# Mutating a minibinder against MraZ

The target is the transcriptional regulator MraZ from Alphaproteobacteria.

Target sequence: MALFLSTYVNKIDKKGRVSVPARFRAVLAGKGFDSVVLLPTINGDAIDACGMDVMERLLEKIGGFDPLSEDRESFADALMSDAIELPIDGDGRIMIPLDMLKNAGIDGQCAFVGRGDSFQIWQPEAFEVRKKQARARAAGKRAASSQNGGGDND

Starting binder sequence: SLAEELEAAQRRLAELHREADRLDQEYTEVANEEDEAEYEAEEEGIPEDNIPGSRRRQRRGRRIRRKLAPVLRAAKAVELRIELLEWEAKNQ

Backbone model:
């Protein structure tokens, strides 16, 4: 099973062009994709990225919500209106819309952060802050449980 | 033993991933140089098919891709071997 792992920092130009890490392209290609689906995170602090297979699974979960729920309708509307599919060109690059980058606070460089089935695109310093906070929370949980949890340093 | 084979495969995978990352970094540097050259040419009004150094950078990029592809294929093969070894260890 091929997964998106590790973190890469790549330069992004003024037009929004950036190289996708070769190992991430290999995961996508192994699934049969020559594109990546981008979706701003709910908090607006990053961009979620995945193959179409993950997007389809997310849509299936929406189908499991109560059909009368406003939450289902609102989530589906946001997902379908905000998600974009970007082709990966012959040089391994994608063109991220400038407004999407601006809303995520990304300029000049971005971090490609593996998440297993998907990855995220971050402003590098913002990701370092989040990573530090996540480590502090994991350390607190391990101390509170006083048990066999393996520490997660990343 | 099975444990020794699994550890050796994991070490091999790490080596292949490091090599792939090294080659990808070289490729990314070539891509960044081409981006800068395109930007400068656009500012100077130079036609897209006459960007200085572009053919040389394309040749470098092709060389790197030729080296990278077999490394990624080897890494995929080792990943599959690790999956098999883990299954065997679980089913002993």
């Amino acid at each position: 099973m091929a997964l998106f792992l590790s973190t890469y920092v790549n330069k992004i130009d003024k037009k929004g062009r950036v190289s996708v890490p070769a190992r991430f392209r290999a995961v996508l290609a192994g699934k049969g994709f020559d594109s990546v689906v981008l979706l701003p995170t709910i908090n607006g602090d990053a961009i979620d990225a995945c193959g179409m297979d993950v997007m389809e699974r997310l849509l299936e979960k929406i189908g499991g919500f109560d059909p009368l729920s406003e939450d289902r309708e609102s989530f589906a509307d946001a997902l379908m209106s905000d998600a974009i599919e970007l082709p990966i060109d012959g040089d391994g690059r994608i063109m991220i819309p400038l407004d999407m980058l601006k809303n995520a606070g990304i300029d000049g460089q971005c971090a490609f952060v593996g998440r297993g089935d998907s990855f995220q695109i971050w402003q590098p310093e913002a990701f370092e802050v989040r990573k530090k906070q996540a480590r502090a929370r994991a350390a607190g949980k391990r101390a509170a449980s006083s048990q066999n949890g393996g520490g997660d340093n990343d | 033993s099975l444990a020794e084979e699994l550890e050796a495969a994991q070490r091999r995978l790490a080596e292949l991933h490091r090599e792939a990352d090294r080659l990808d970094q070289e490729y990314t540097e070539v891509a960044n140089e081409e981006d800068e050259a395109e930007y400068e040419a656009e500012e100077e009004g130079i036609p897209e098919d006459n960007i200085p150094g572009s053919r040389r950078r394309q040749r470098r990029g092709r060389r790197i891709r030729r080296k990278l592809a077999p490394v990624l294929r080897a890494a995929k093969a080792v990943e599959l071997r690790i999956e098999l070894l883990e299954w065997e260890a679980k089913n002993q």

All structures here are computed, and each change in binding reflects a model's assessment of the variant's interface rather than a measurement.

## The middle of the binder's first helix

Round 1. Binder D24 forms a salt bridge with target R25 and lies against target A22, hydrogen-bonding to its backbone. What does D24Y do?

Prediction: Modelled binding diminishes sharply, and the starting design stays. The variant has no reliable placement on the target. Tyrosine removes the charge that pairs with R25 and probably adds too much bulk.

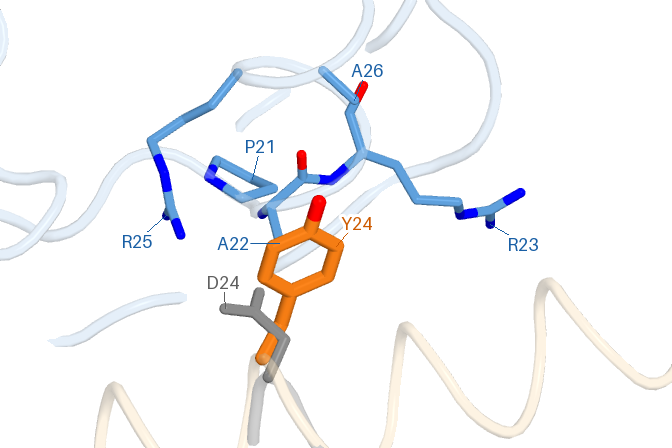
D24Y overlaid on the earlier pose near target A22 and R25, with the old side chain gray, the new one orange and target residues blue. These views use one predicted model apiece and draw its polar contacts as dashes; some don't hold up in repeat predictions, and the text doesn't count them.

Round 2. Binder H17 rests against target R23 and hydrogen-bonds to it. How does H17D fare?

Prediction: It is predicted to be very harmful and is dropped. No dependable complex emerges. Although aspartate could attract arginine, it may lack the reach and flat surface of the histidine ring.

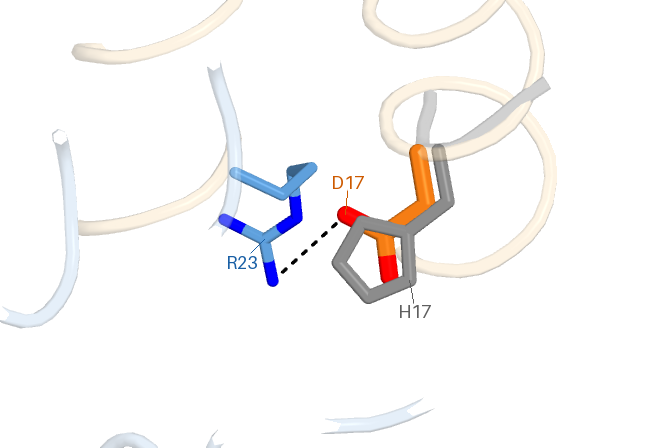
H17D with target R23.

Round 3. Binder Y27 contacts target D91 and makes a hydrogen bond with it. What follows from Y27H?

Prediction: The modelled interface improves greatly, and H27 is carried forward. Histidine still lies against D91 but loses the hydrogen bond. The contacts do not explain the gain, though a smaller ring may fit this loop more comfortably.

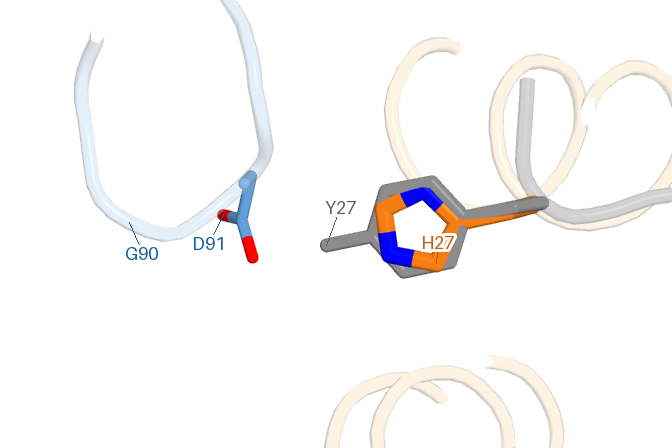
Y27H with target G90 and D91.

Round 4. Binder D24 still links target R25 and the A22 backbone. What is the effect of D24N?

Prediction: The mutation is predicted to be strongly deleterious and is discarded. The binder's position becomes uncertain. Asparagine is nearly the size of aspartate, so the missing negative charge is the likely cause.

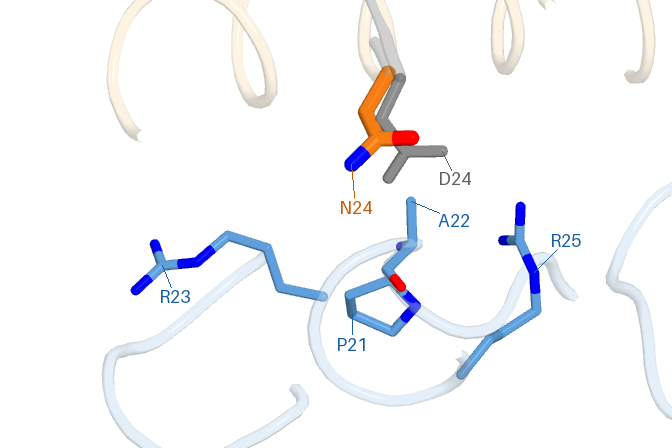
D24N overlaid on the earlier pose near target A22 and R25.

Round 5. Binder A31 touches target R93 and hydrogen-bonds to it through its own backbone. What happens with A31Y?

Prediction: It is predicted to be neutral, so alanine stays. Tyrosine contacts target D91 and R93 and hydrogen-bonds to D91. There seems to be room for a ring, but the added contact brings no net gain.

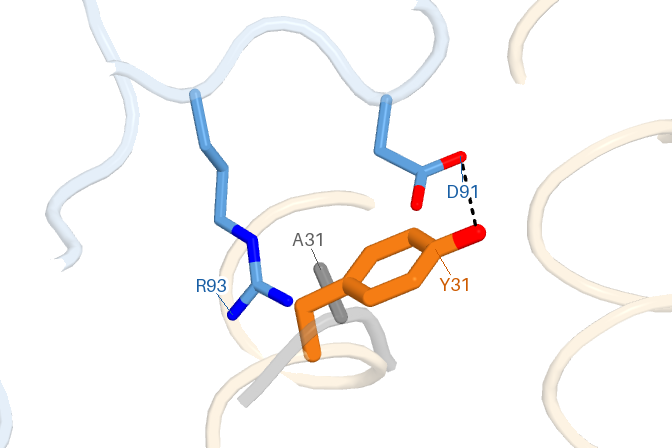
A31Y with target D91 and R93.

Round 6. Binder H27 lies against target D91. How does H27K change things?

Prediction: The modelled interface deteriorates severely, and histidine is retained. Lysine hydrogen-bonds to the D91 backbone but brings its positive charge near target R25, while binder A31 loses its packing with target R93. Repulsion from R25 plausibly outweighs the new bond.

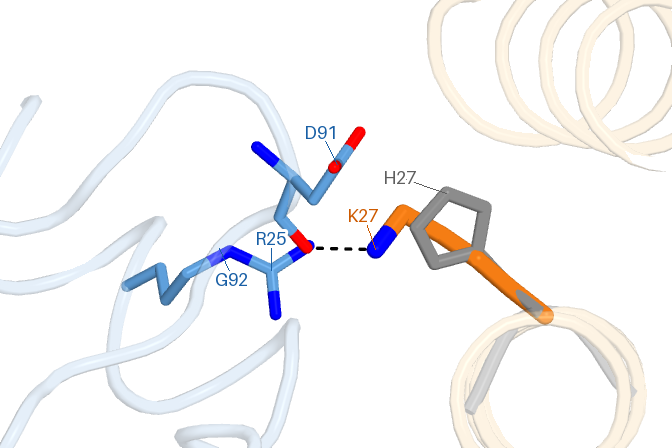
H27K with target R25, D91 and G92.

## The second helix and the first helix's acidic residues

Round 7. Binder E79, in the second helix, has no consistent contact with the target. What does E79D do?

Prediction: The change is predicted to be harmless but brings no benefit, and is not kept. Aspartate only grazes target M1, which suggests that this position lies at the edge of the interface.

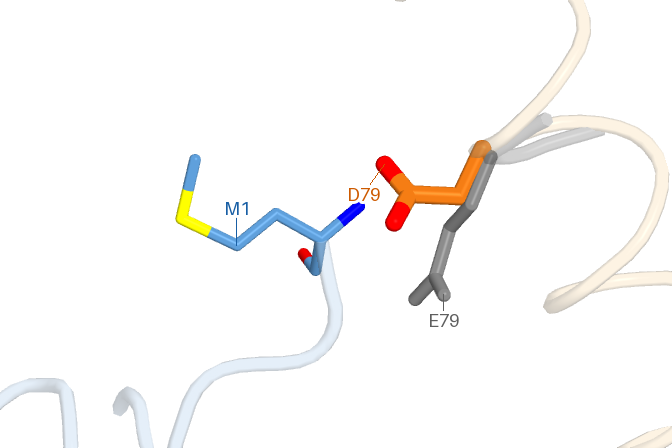
E79D with target M1.

Round 8. Binder D24 engages target A22 and R25, while binder L72 brushes target A22, R23 and A26. What comes of D24E together with L72Y?

Prediction: The pair is predicted to diminish binding greatly, and neither is adopted. The model finds no convincing arrangement. Glutamate keeps the charge but may be too long, or tyrosine may crowd the target's helix. This round cannot separate the two.

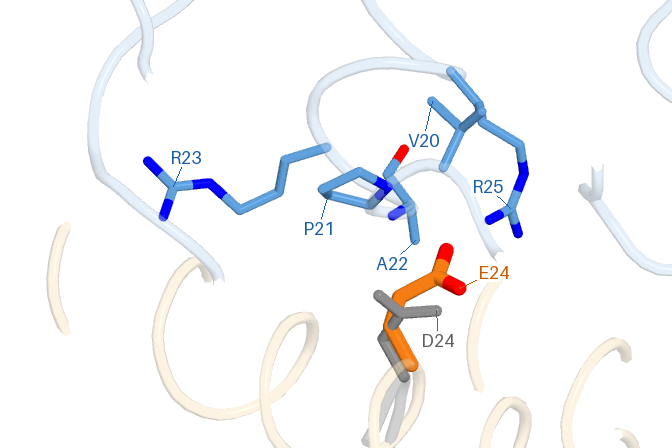
D24E overlaid on the earlier pose near target P21, A22 and R25.

Round 9. Binder L68 makes slight contact with target A22, and binder E79 has no steady partner. How do L68Y and E79L fare together?

Prediction: They are predicted to be highly deleterious and are set aside. The complex is poorly defined. The added ring could crowd A22, or losing an acid could matter on this basic surface, but neither mutation is tested alone.

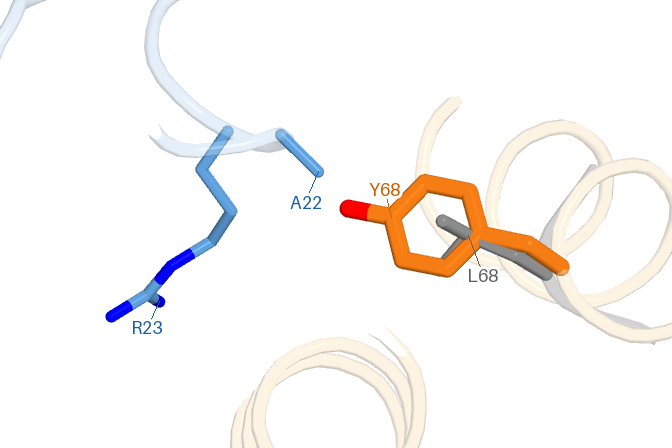
L68Y with target A22 and R23.

Round 10. Binder D24 pairs with target R25 beside the A22 backbone. What about D24Q?

Prediction: A large drop in binding is predicted, so aspartate remains. Again the binder has no trustworthy placement. Glutamine is both uncharged and longer, and probably cannot reproduce aspartate's interactions.

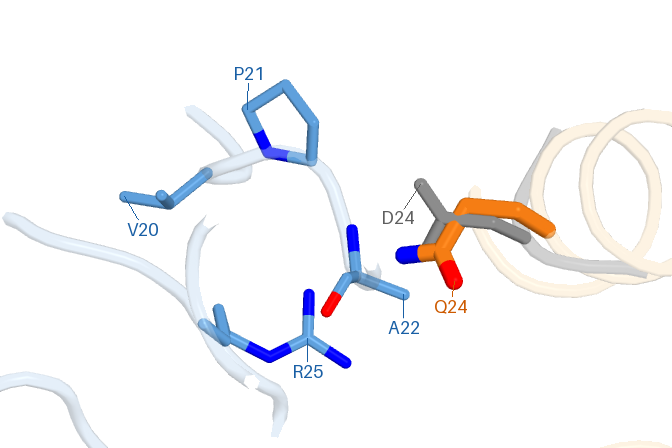
D24Q overlaid on the earlier pose near target P21, A22 and R25.

Round 11. Binder D21 contacts and hydrogen-bonds to target Y8, and forms a salt bridge with target R23. What is the result of D21R?

Prediction: It is predicted to be severely harmful and is rejected. The model cannot settle on a binding mode. Reversing the charge presumably turns attraction to R23 into repulsion and disrupts the bond to Y8.

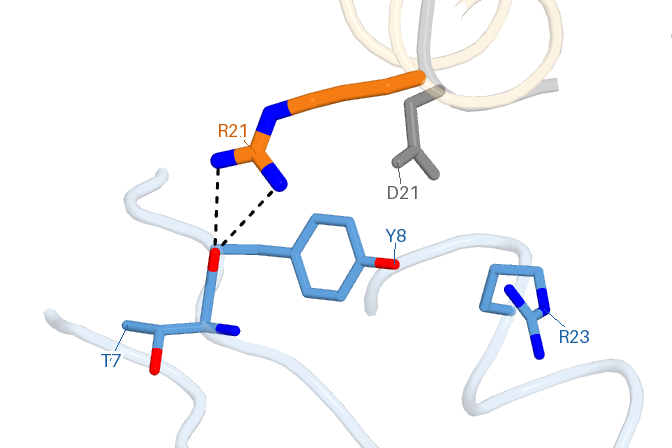
D21R with target T7, Y8 and R23.

## Facing the target's strands and loops

Round 12. Binder A31 sits against target R93, with a hydrogen bond from its backbone. What does A31N do?

Prediction: It is predicted to boost binding, and N31 joins H27 in the best design so far. Asparagine keeps the contact with R93 and hydrogen-bonds to target S19 and the backbone of target D91. Its compact amide, both donor and acceptor, seems well suited to linking them.

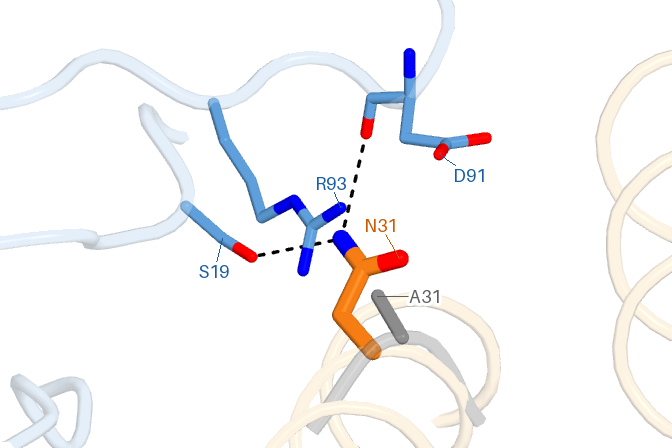
A31N with target S19, D91 and R93.

Round 13. Binder D35 forms salt bridges with target R17 and R93 but lies near the like-charged target D13. Binder Y39 contacts and hydrogen-bonds to target K14. What follows from D35M with Y39N?

Prediction: The modelled interface improves, and both are kept. M35 lies along R17 and R93. N39 still touches K14 and hydrogen-bonds to D13 and R17, while binder E43 gains a salt bridge with K14. Relief of repulsion near D13 and the new bonds may outweigh the lost salt bridges, but neither mutation can be credited alone.

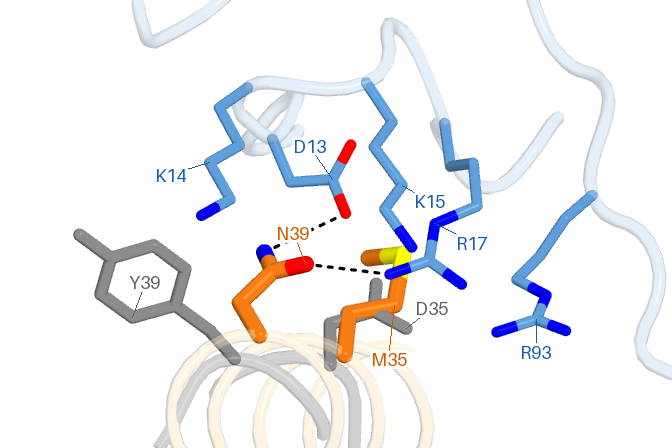
D35M and Y39N with target D13, K14, R17 and R93.

Round 14. Binder N31 hydrogen-bonds to target S19 and the D91 backbone, and touches target R93. How does N31D compare?

Prediction: It is predicted to be deleterious, so asparagine stays. Aspartate keeps the S19 bond and gains a salt bridge with R93, but loses the bond to D91, probably because it cannot donate a hydrogen. Binder H27 also loses contact with D91, as binder T28 does with S19.

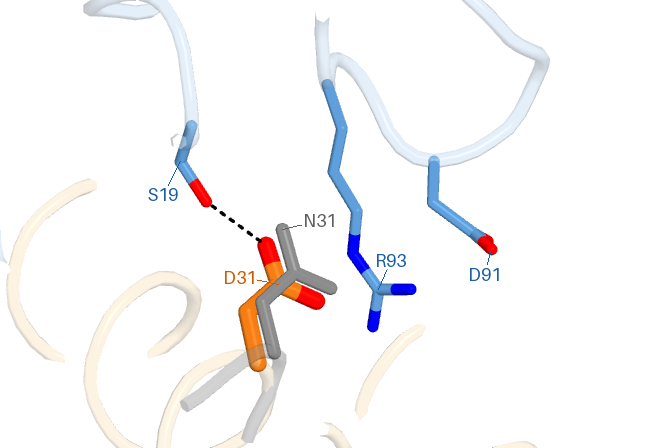
N31D with target S19, D91 and R93.

## Around target R23 and R25

Round 15. Binder A20 just brushes target R23. What is the effect of A20K?

Prediction: Modelled binding falls steeply, and alanine is retained. Lysine places a positive charge near R23, and binder T28 loses contact with target S19. The repulsion likely outweighs a new salt bridge between binder E36 and target K11.

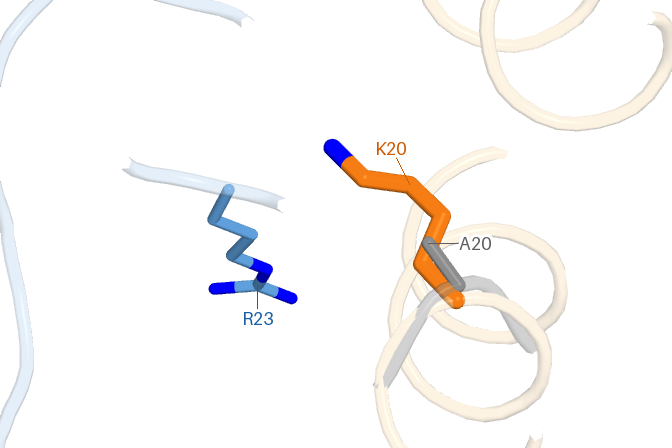
A20K with target R23.

Round 16. Binder D24 touches target P21 and A22, bonds to the A22 backbone and pairs with target R25. Binder M35 rests on target R17 and R93. What happens with D24Q plus M35L?

Prediction: The combination is predicted to be very harmful and is not kept. No credible complex forms in the model. D24Q alone has a similar effect in round 10, so it could account for the loss, leaving the effect of M35L unknown.

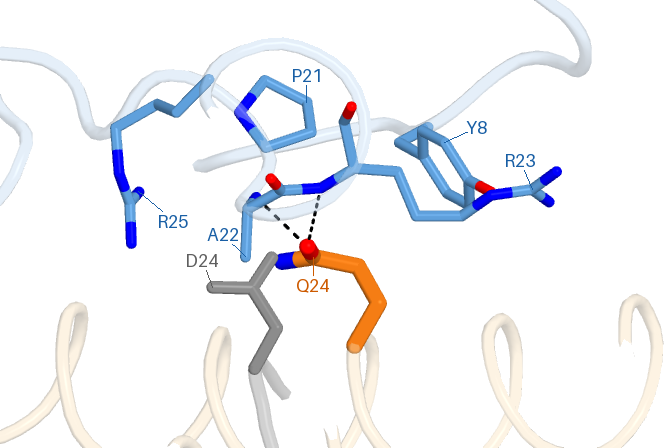
D24Q with target P21, A22, R23 and R25.

## What MraZ wants from a binder

The best design overall comes from round 13 and carries Y27H, A31N, D35M and Y39N. Its interface is confidently modelled and is predicted to be much better than the starting one.

Final binder sequence: SLAEELEAAQRRLAELHREADRLDQEHTEVNNEEMEAENEAEEEGIPEDNIPGSRRRQRRGRRIRRKLAPVLRAAKAVELRIELLEWEAKNQ

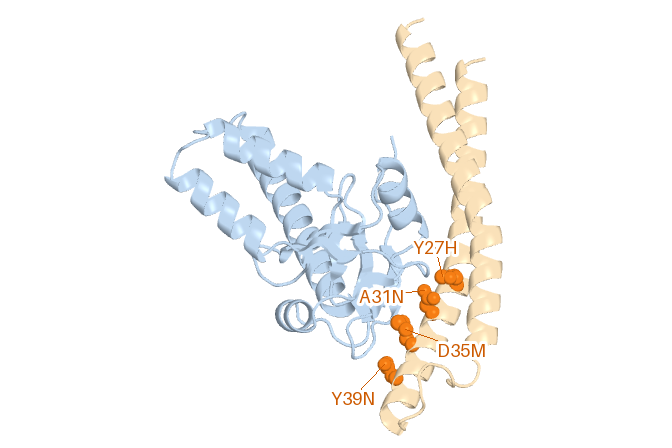
The whole final complex, with the target pale blue, the binder pale orange and the side chains that differ from the start as orange spheres.

The predictions favor an interface carried mainly by the binder's first helix. Around the target's short helix, they favor histidine at binder position 17 against target R23, aspartate at 21 for target Y8 and R23, and aspartate at 24 for target R25 and the A22 backbone. Every variant that replaces D24 fares far worse in the model.

Farther along, they favor histidine at 27 beside target D91, and asparagine at 31 to link target S19 with the D91 backbone. Methionine at 35 and asparagine at 39 are favored as a pair near target D13, K14, R17 and R93. Binder E38, E42 and E43 form salt bridges with target R17, K15 and K14 respectively, and binder R65 pairs with target D91, though none of these binder positions is mutated here.

The predictions argue against positive charge at binder positions 20, 21 and 27, near target R23 and R25. They also argue against adding acids simply because an arginine is close: at 17 and 31, a neutral side chain with suitable shape and hydrogen bonds does better than aspartate.